The starting design is a 75-residue minibinder that rests two helices against strands and loops of its target, an ATP-binding protein. All structures and binding outcomes here are computed, not measured.

Target sequence: MNEQAISPPDDSPGSCPPTEALHSAEVFDGEPGCISQARALADHFLGRLVSEWMAVLGPHTRNDLMLAVSELVTNAERYSHGPYLLELEGTAERISITVYDSSSALPVFYAPDPSRLGGHGMEIVVALCDRVTAERVPVGKRIRAEFTLSS

Starting binder: NNNRRFRMKPETEKEEEELFEVVFEVSEEAYKRAGGITENKFRKAQLKFAVELLRSDEELTYDELLDILLDLINQ

This is the structural model for those sequences.
């Protein structure tokens, strides 16, 4: 009776893990009160990220997200003078905050200067996030801030 | 030409410039057809348009781009 080696390991899944991300977006008029609505969208998004993507949040994640959203939205309201769109995207491993507006003027990332009028909100976003970018897009610009969710 | 297709994720600076140009032309035509739309409502539609395009891996024609923006205006 012949003895044979044990077969190779069990079947691998037939497909790659999903590459989708949780996505939320909403357009805002740029009128007073929109910041609180933007924060509510971010809070709801975070709840979905935990419940649907099983994300594990660090002790500062919610506060950091809310502050970054507030600063990016404030920037759009102050300097674009029109509607803006807040986009949130995330997985169990990362969150991306993007604000689109119709102004093609890119922000200037100033060195800290207490005497400079304006621009300080972007310094906060840069300090909170792993990466901040600004780029021109076909109908205006986007400013994107990203941070990683550590397990 | 009218049947030209545009990458939503351009691979060169020239392709990016051409995408920007066609989106500008589409936007002008959509604004004209919307007749009397407020600037605020039109800009909101443009922002939604940008998000849809930048999430797409497709190549689209002028007419397809125009149809997308007109649909967003009418939401």

On the binder's first helix, F20 and V23 meet the target around P138. The second helix supplies most of the interface, from R43 beside target P83 to R55 beside target H23. Each candidate makes swaps in the template, the best binder so far, and the residues they contact belong to the target.

The first candidate combines Q46->M and R55->G. Q46 touches target V139, while R55 hydrogen-bonds to H23 and forms a salt bridge with E89. The binder's predicted grip loosens. M46 still meets V139, but G55 makes no lasting contact. Losing arginine's interactions is a likely cost, and glycine may also weaken the helix.

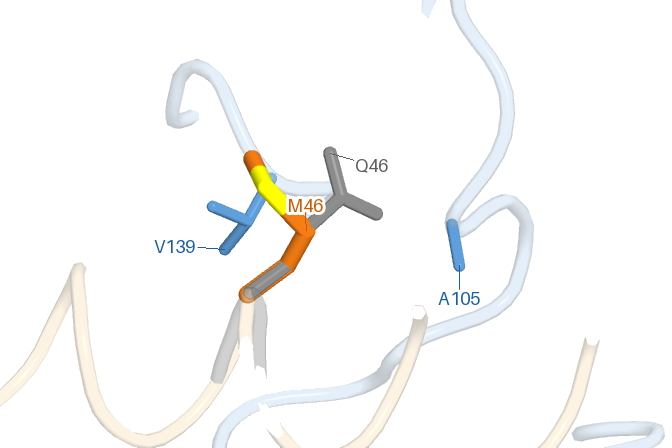
Q46->M near target A105 and V139, with the old binder overlaid on the new pose, the old side chain gray, the new one orange and target residues blue. The close-ups each come from a single predicted structure, whose polar contacts are dashed; the text goes by what most predictions agree on, which may be fewer bonds.

L19->V and V23->L change first-helix residues that respectively graze and rest against target P138. The computed verdict is strongly unfavorable. The model cannot place this binder reliably, so no contacts explain the loss.

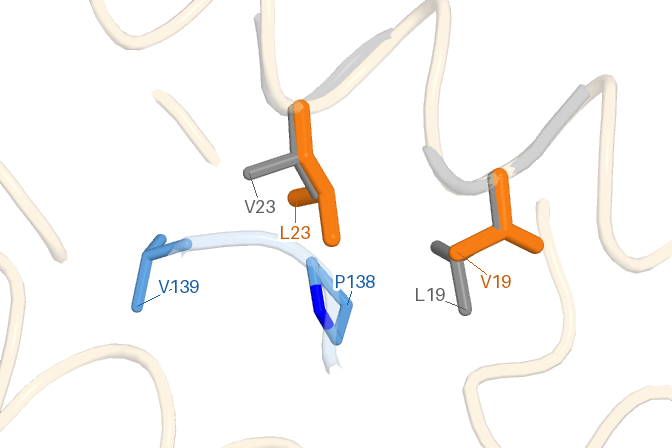
L19->V and V23->L, overlaid on the template's pose near target P138 and V139.

K48->R and L54->D replace a lysine lying against target V27 and a leucine against Y100 and V137. Modelled in complex, this candidate seems a much stronger binder, and it becomes the template. The pose shifts, R48 keeps V27, and binder A50 reaches Y100. D54 forms salt bridges with target R142 and R144, which probably outweigh repulsion from nearby E87, although neither swap is tested alone.

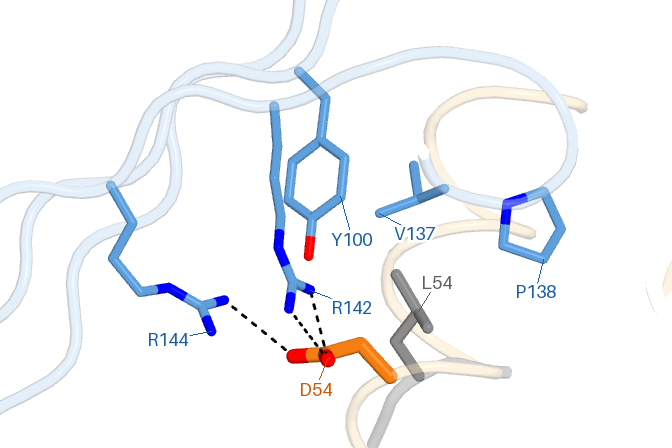
L54->D among target Y100, V137, P138, R142 and R144.

The next candidate carries L47->F and D54->W. L47 nestles among target P83, Y84, L85, Y100 and D101, and D54 pairs with the two arginines. In this model, the binder appears far worse at binding. No dependable pose emerges. Tryptophan cannot form salt bridges, a plausible cause, though added bulk at either site could contribute.

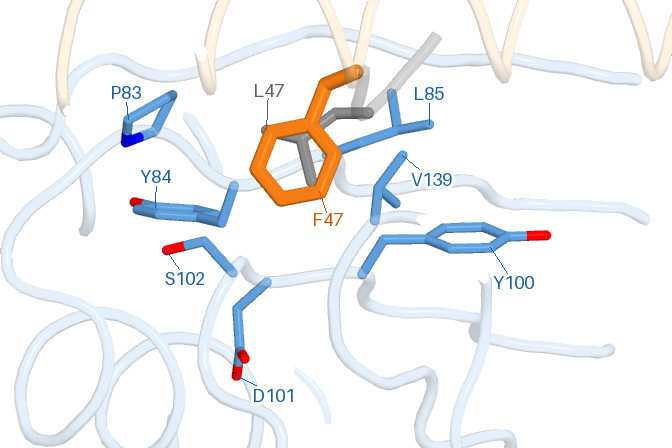
L47->F among target P83, Y84, L85, Y100 and D101.

R43->I and V51->M alter residues touching target P83 and, for the valine, L85 and Y100. Against the template, the candidate is predicted to bind better, and both swaps are carried forward. I43 stays on P83, while M51 keeps valine's partners and adds H23, A25 and E87. Binder R48 gains L85, and R55 moves its salt bridge from E89 to E87, which no longer lies close to binder D54. Methionine's flexible reach plausibly fills this surface better, though I43 may share the credit.

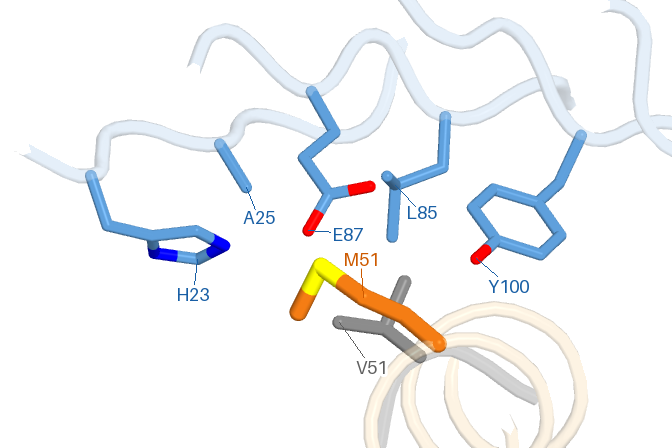
V51->M among target H23, A25, L85, E87 and Y100.

The binder is next altered by I43->A, at the contact with target P83, and R55->Q, where arginine engages H23 and E87. Its modelled grip loosens sharply. A43 still touches P83, Q55 keeps only a hydrogen bond to E87, and binder A50 leaves Y100. The shorter, neutral glutamine probably cannot do arginine's work.

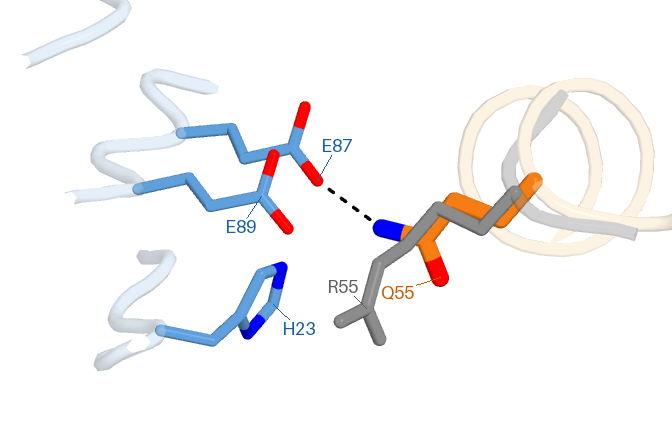
R55->Q near target H23, E87 and E89.

D54->T and R55->Y replace adjacent charges. In the template, D54 hydrogen-bonds to target Y100 and pairs with R142 and R144, while R55 holds H23 and E87. The predicted verdict is heavily unfavorable. T54 only brushes Y100 and R142, though Y55 hydrogen-bonds to H23 and E87. Neutral polar groups seem poor substitutes for these salt bridges.

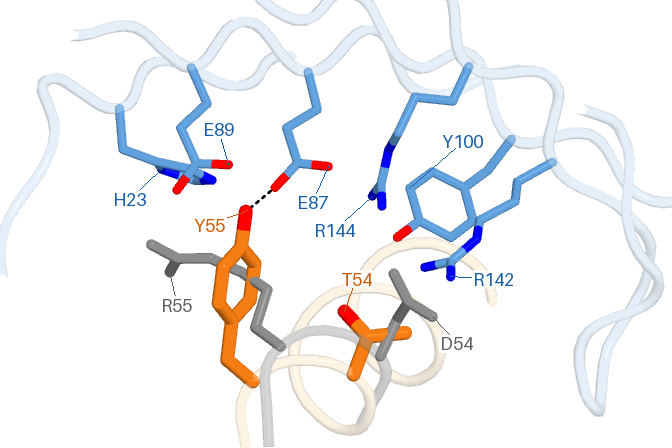
D54->T and R55->Y near target H23, E87, Y100, R142 and R144.

I43->V shortens the side chain on target P83, and D54->P replaces the partner of Y100, R142 and R144. As modelled, this candidate seems a much weaker binder. Its placement is uncertain, but proline removes the charge and probably distorts the helix.

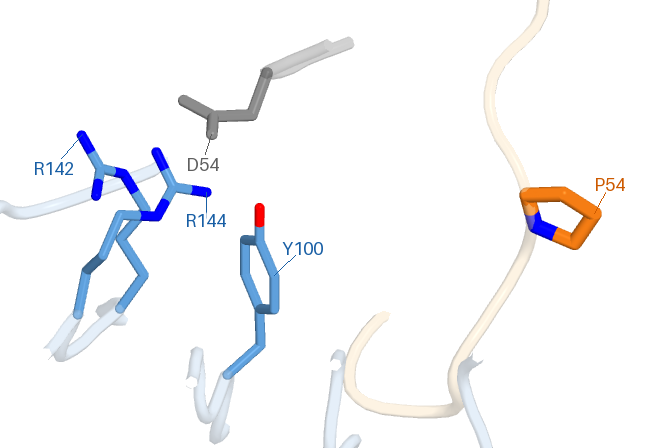
D54->P, overlaid on the template's pose near target Y100, R142 and R144.

N40->L replaces an asparagine that hydrogen-bonds to target D29, while D54->E lengthens the acid facing R142 and R144. In this model, the swaps appear to worsen binding. L40 rests on P83 instead. E54 lies against Y100 and V137 and keeps R142, but loses R144 and the hydrogen bond to Y100. The acid's length may therefore matter, as may the lost bond to D29.

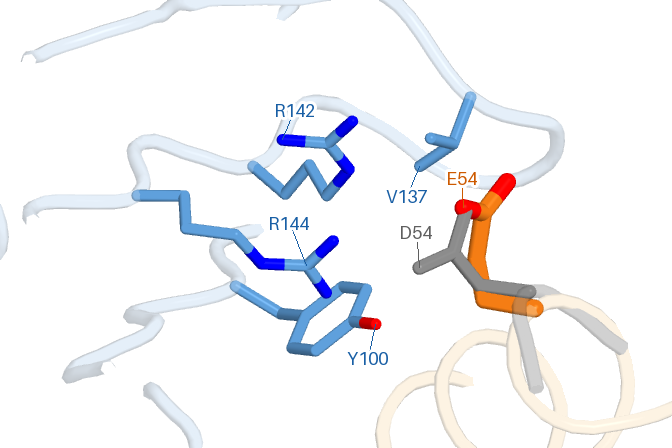
D54->E among target Y100, V137, R142 and R144.

L47->F and A50->I enlarge the leucine between target P83 and Y100 and the alanine on Y100. Predicted binding is about the same as the template's, and the template is kept. F47 adds S102, and I50 adds V137, P138 and V139, but binder R48 loses L85 and R55 loses its salt bridge to E87. The gains and losses may cancel.

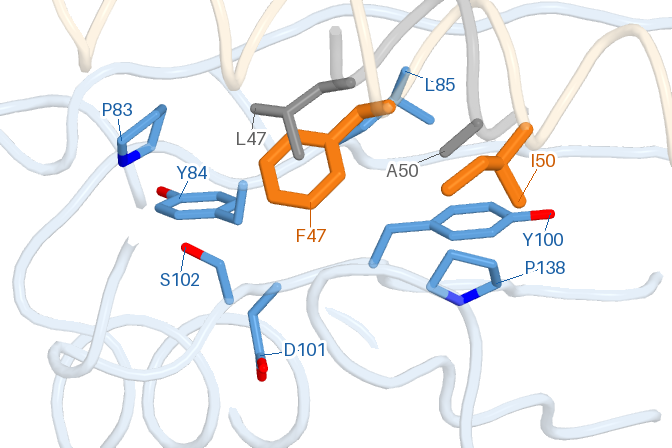
L47->F and A50->I near target P83, Y84, Y100, S102 and P138.

Another candidate carries M51->V and E52->K. M51 spans target H23, A25, L85, E87 and Y100, whereas E52 has no stable partner on the target. The computed grip weakens. V51 reaches only L85 and Y100, and K52 stays unengaged. This supports a role for methionine's reach, though the charge reversal could act indirectly.

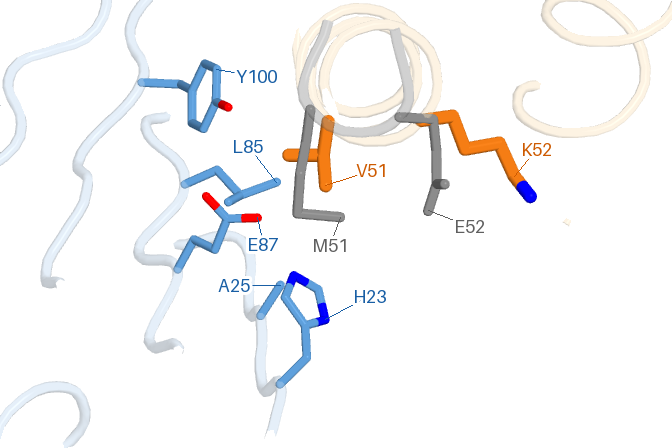
M51->V and E52->K with target H23, A25, L85, E87 and Y100.

F20->E changes the ring covering target R136, V137 and P138, and L47->N changes the leucine on the patch around L85. The model's verdict on binding is strongly unfavorable. It finds no trustworthy arrangement, plausibly because polar groups are costly to bury on these largely nonpolar patches.

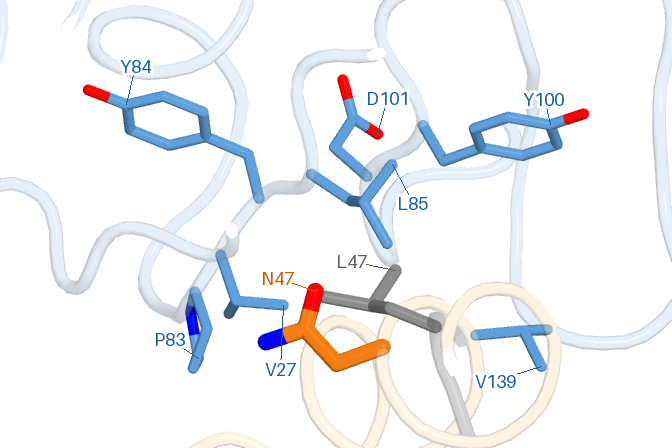
L47->N, overlaid on the template's pose near target P83, Y84, L85 and Y100.

M51->Y and D54->E enlarge the methionine stretching from target H23 to Y100 and the aspartate paired with R142 and R144. The modelled candidate looks a far weaker binder. Y51 hydrogen-bonds to H23 but leaves Y100, and E54 misses R144. Binder L47 also loses L85, and R48 loses V27, suggesting that the larger residues disturb how the helix sits.

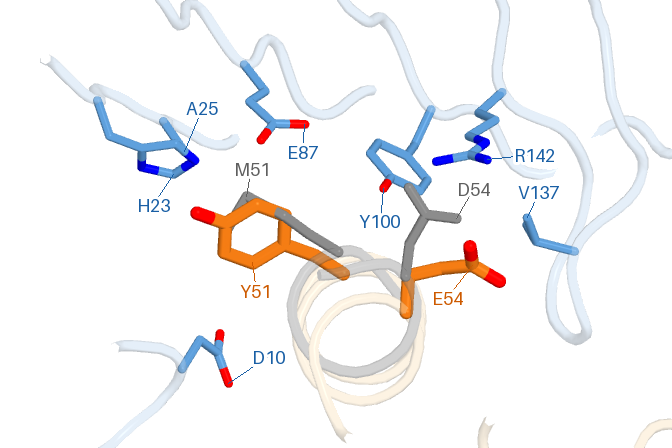
M51->Y and D54->E near target H23, A25, E87, Y100 and R142.

L47->F and M51->Y put rings at two positions that share target L85 and Y100. In this model, the binder appears worse at binding. F47 adds S102 and V139, but Y51 loses H23 and Y100, and binder D54 again lies near the like-charged E87. Since F47 is tolerated alongside I50, tyrosine is the likelier cause.

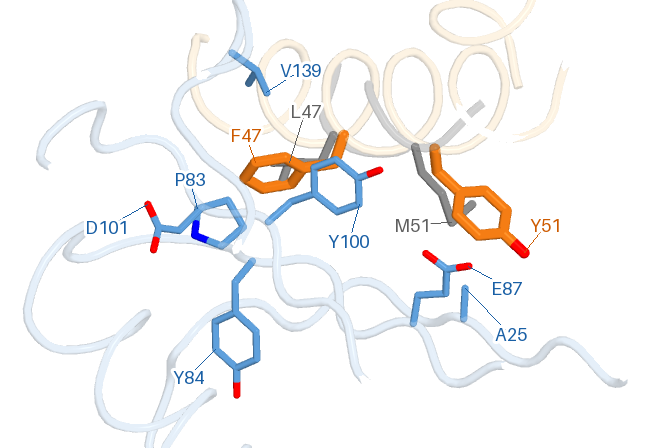
L47->F and M51->Y near target A25, P83, E87, Y100 and V139.

L47->D and M51->I change the same two neighbors of target L85 and Y100. Against the template, this is predicted to be a much poorer binder. No reliable complex results. Burying an acid near target D101 is probably costly, and branched isoleucine lacks methionine's reach.

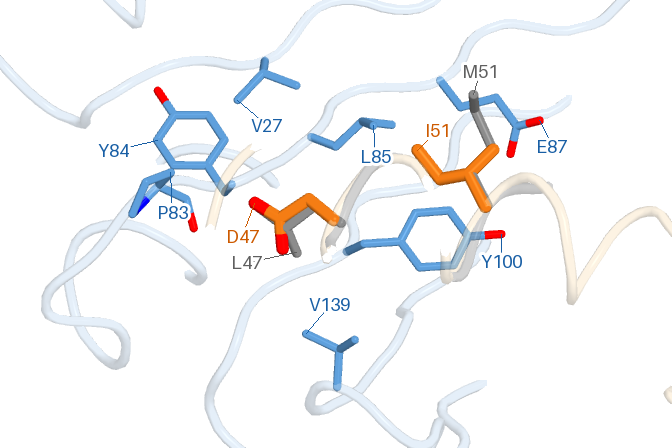
L47->D and M51->I, overlaid on the template's pose near target P83, L85, E87 and Y100.

K44->G replaces a lysine that touches target V27 and P83 and pairs with D29, while M51->D replaces the methionine beside L85 and E87. The predicted grip loosens greatly. G44 only skims V27 and P83. D51 hydrogen-bonds to H23 but sits near E87, which loses its salt bridge with binder R55. Charge repulsion and the missing lysine probably both contribute.

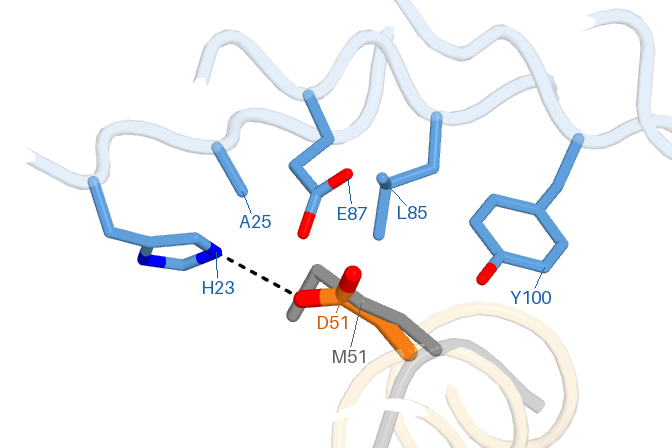
M51->D among target H23, A25, L85, E87 and Y100.

The best design overall carries R43->I, K48->R, V51->M and L54->D. Its interface is modelled with confidence, and it is predicted to bind far better than the start.

Final binder: NNNRRFRMKPETEKEEEELFEVVFEVSEEAYKRAGGITENKFIKAQLRFAMELDRSDEELTYDELLDILLDLINQ

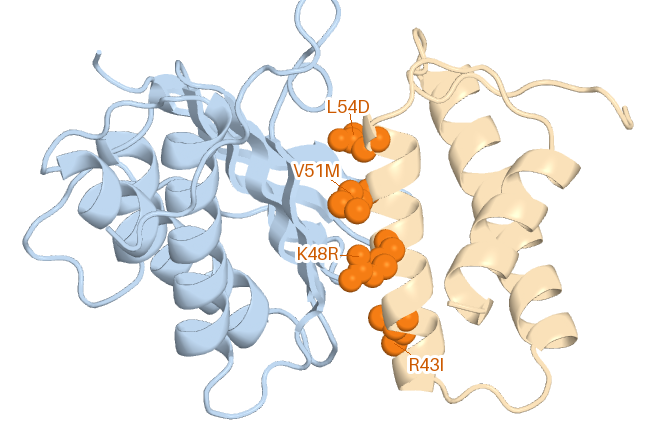
The final complex, with the target pale blue, the binder pale orange and side chains that differ from the start as orange spheres.

The predictions favor a helix with a nonpolar center bordered by matching charges. At the center, binder position 47 suits leucine against target P83, Y84, L85 and Y100, with phenylalanine tolerated alongside I50. Position 51 suits a long, flexible methionine. Next to it, a short aspartate at 54 pairs with target R142 and R144, and arginine at 55 engages H23 and E87. Binder N40 and K44 hold target D29, I43 and R48 cover P83 and V27, and F20 and V23 cover the region around P138.

Because the swaps come in pairs, individual preferences remain inferences. The predictions nonetheless argue against polar residues at binder positions 20 and 47, an acid, a ring or a shorter side chain at 51, a longer acid at 54, loss of charge at 54 or 55, and glycine or proline in the second helix.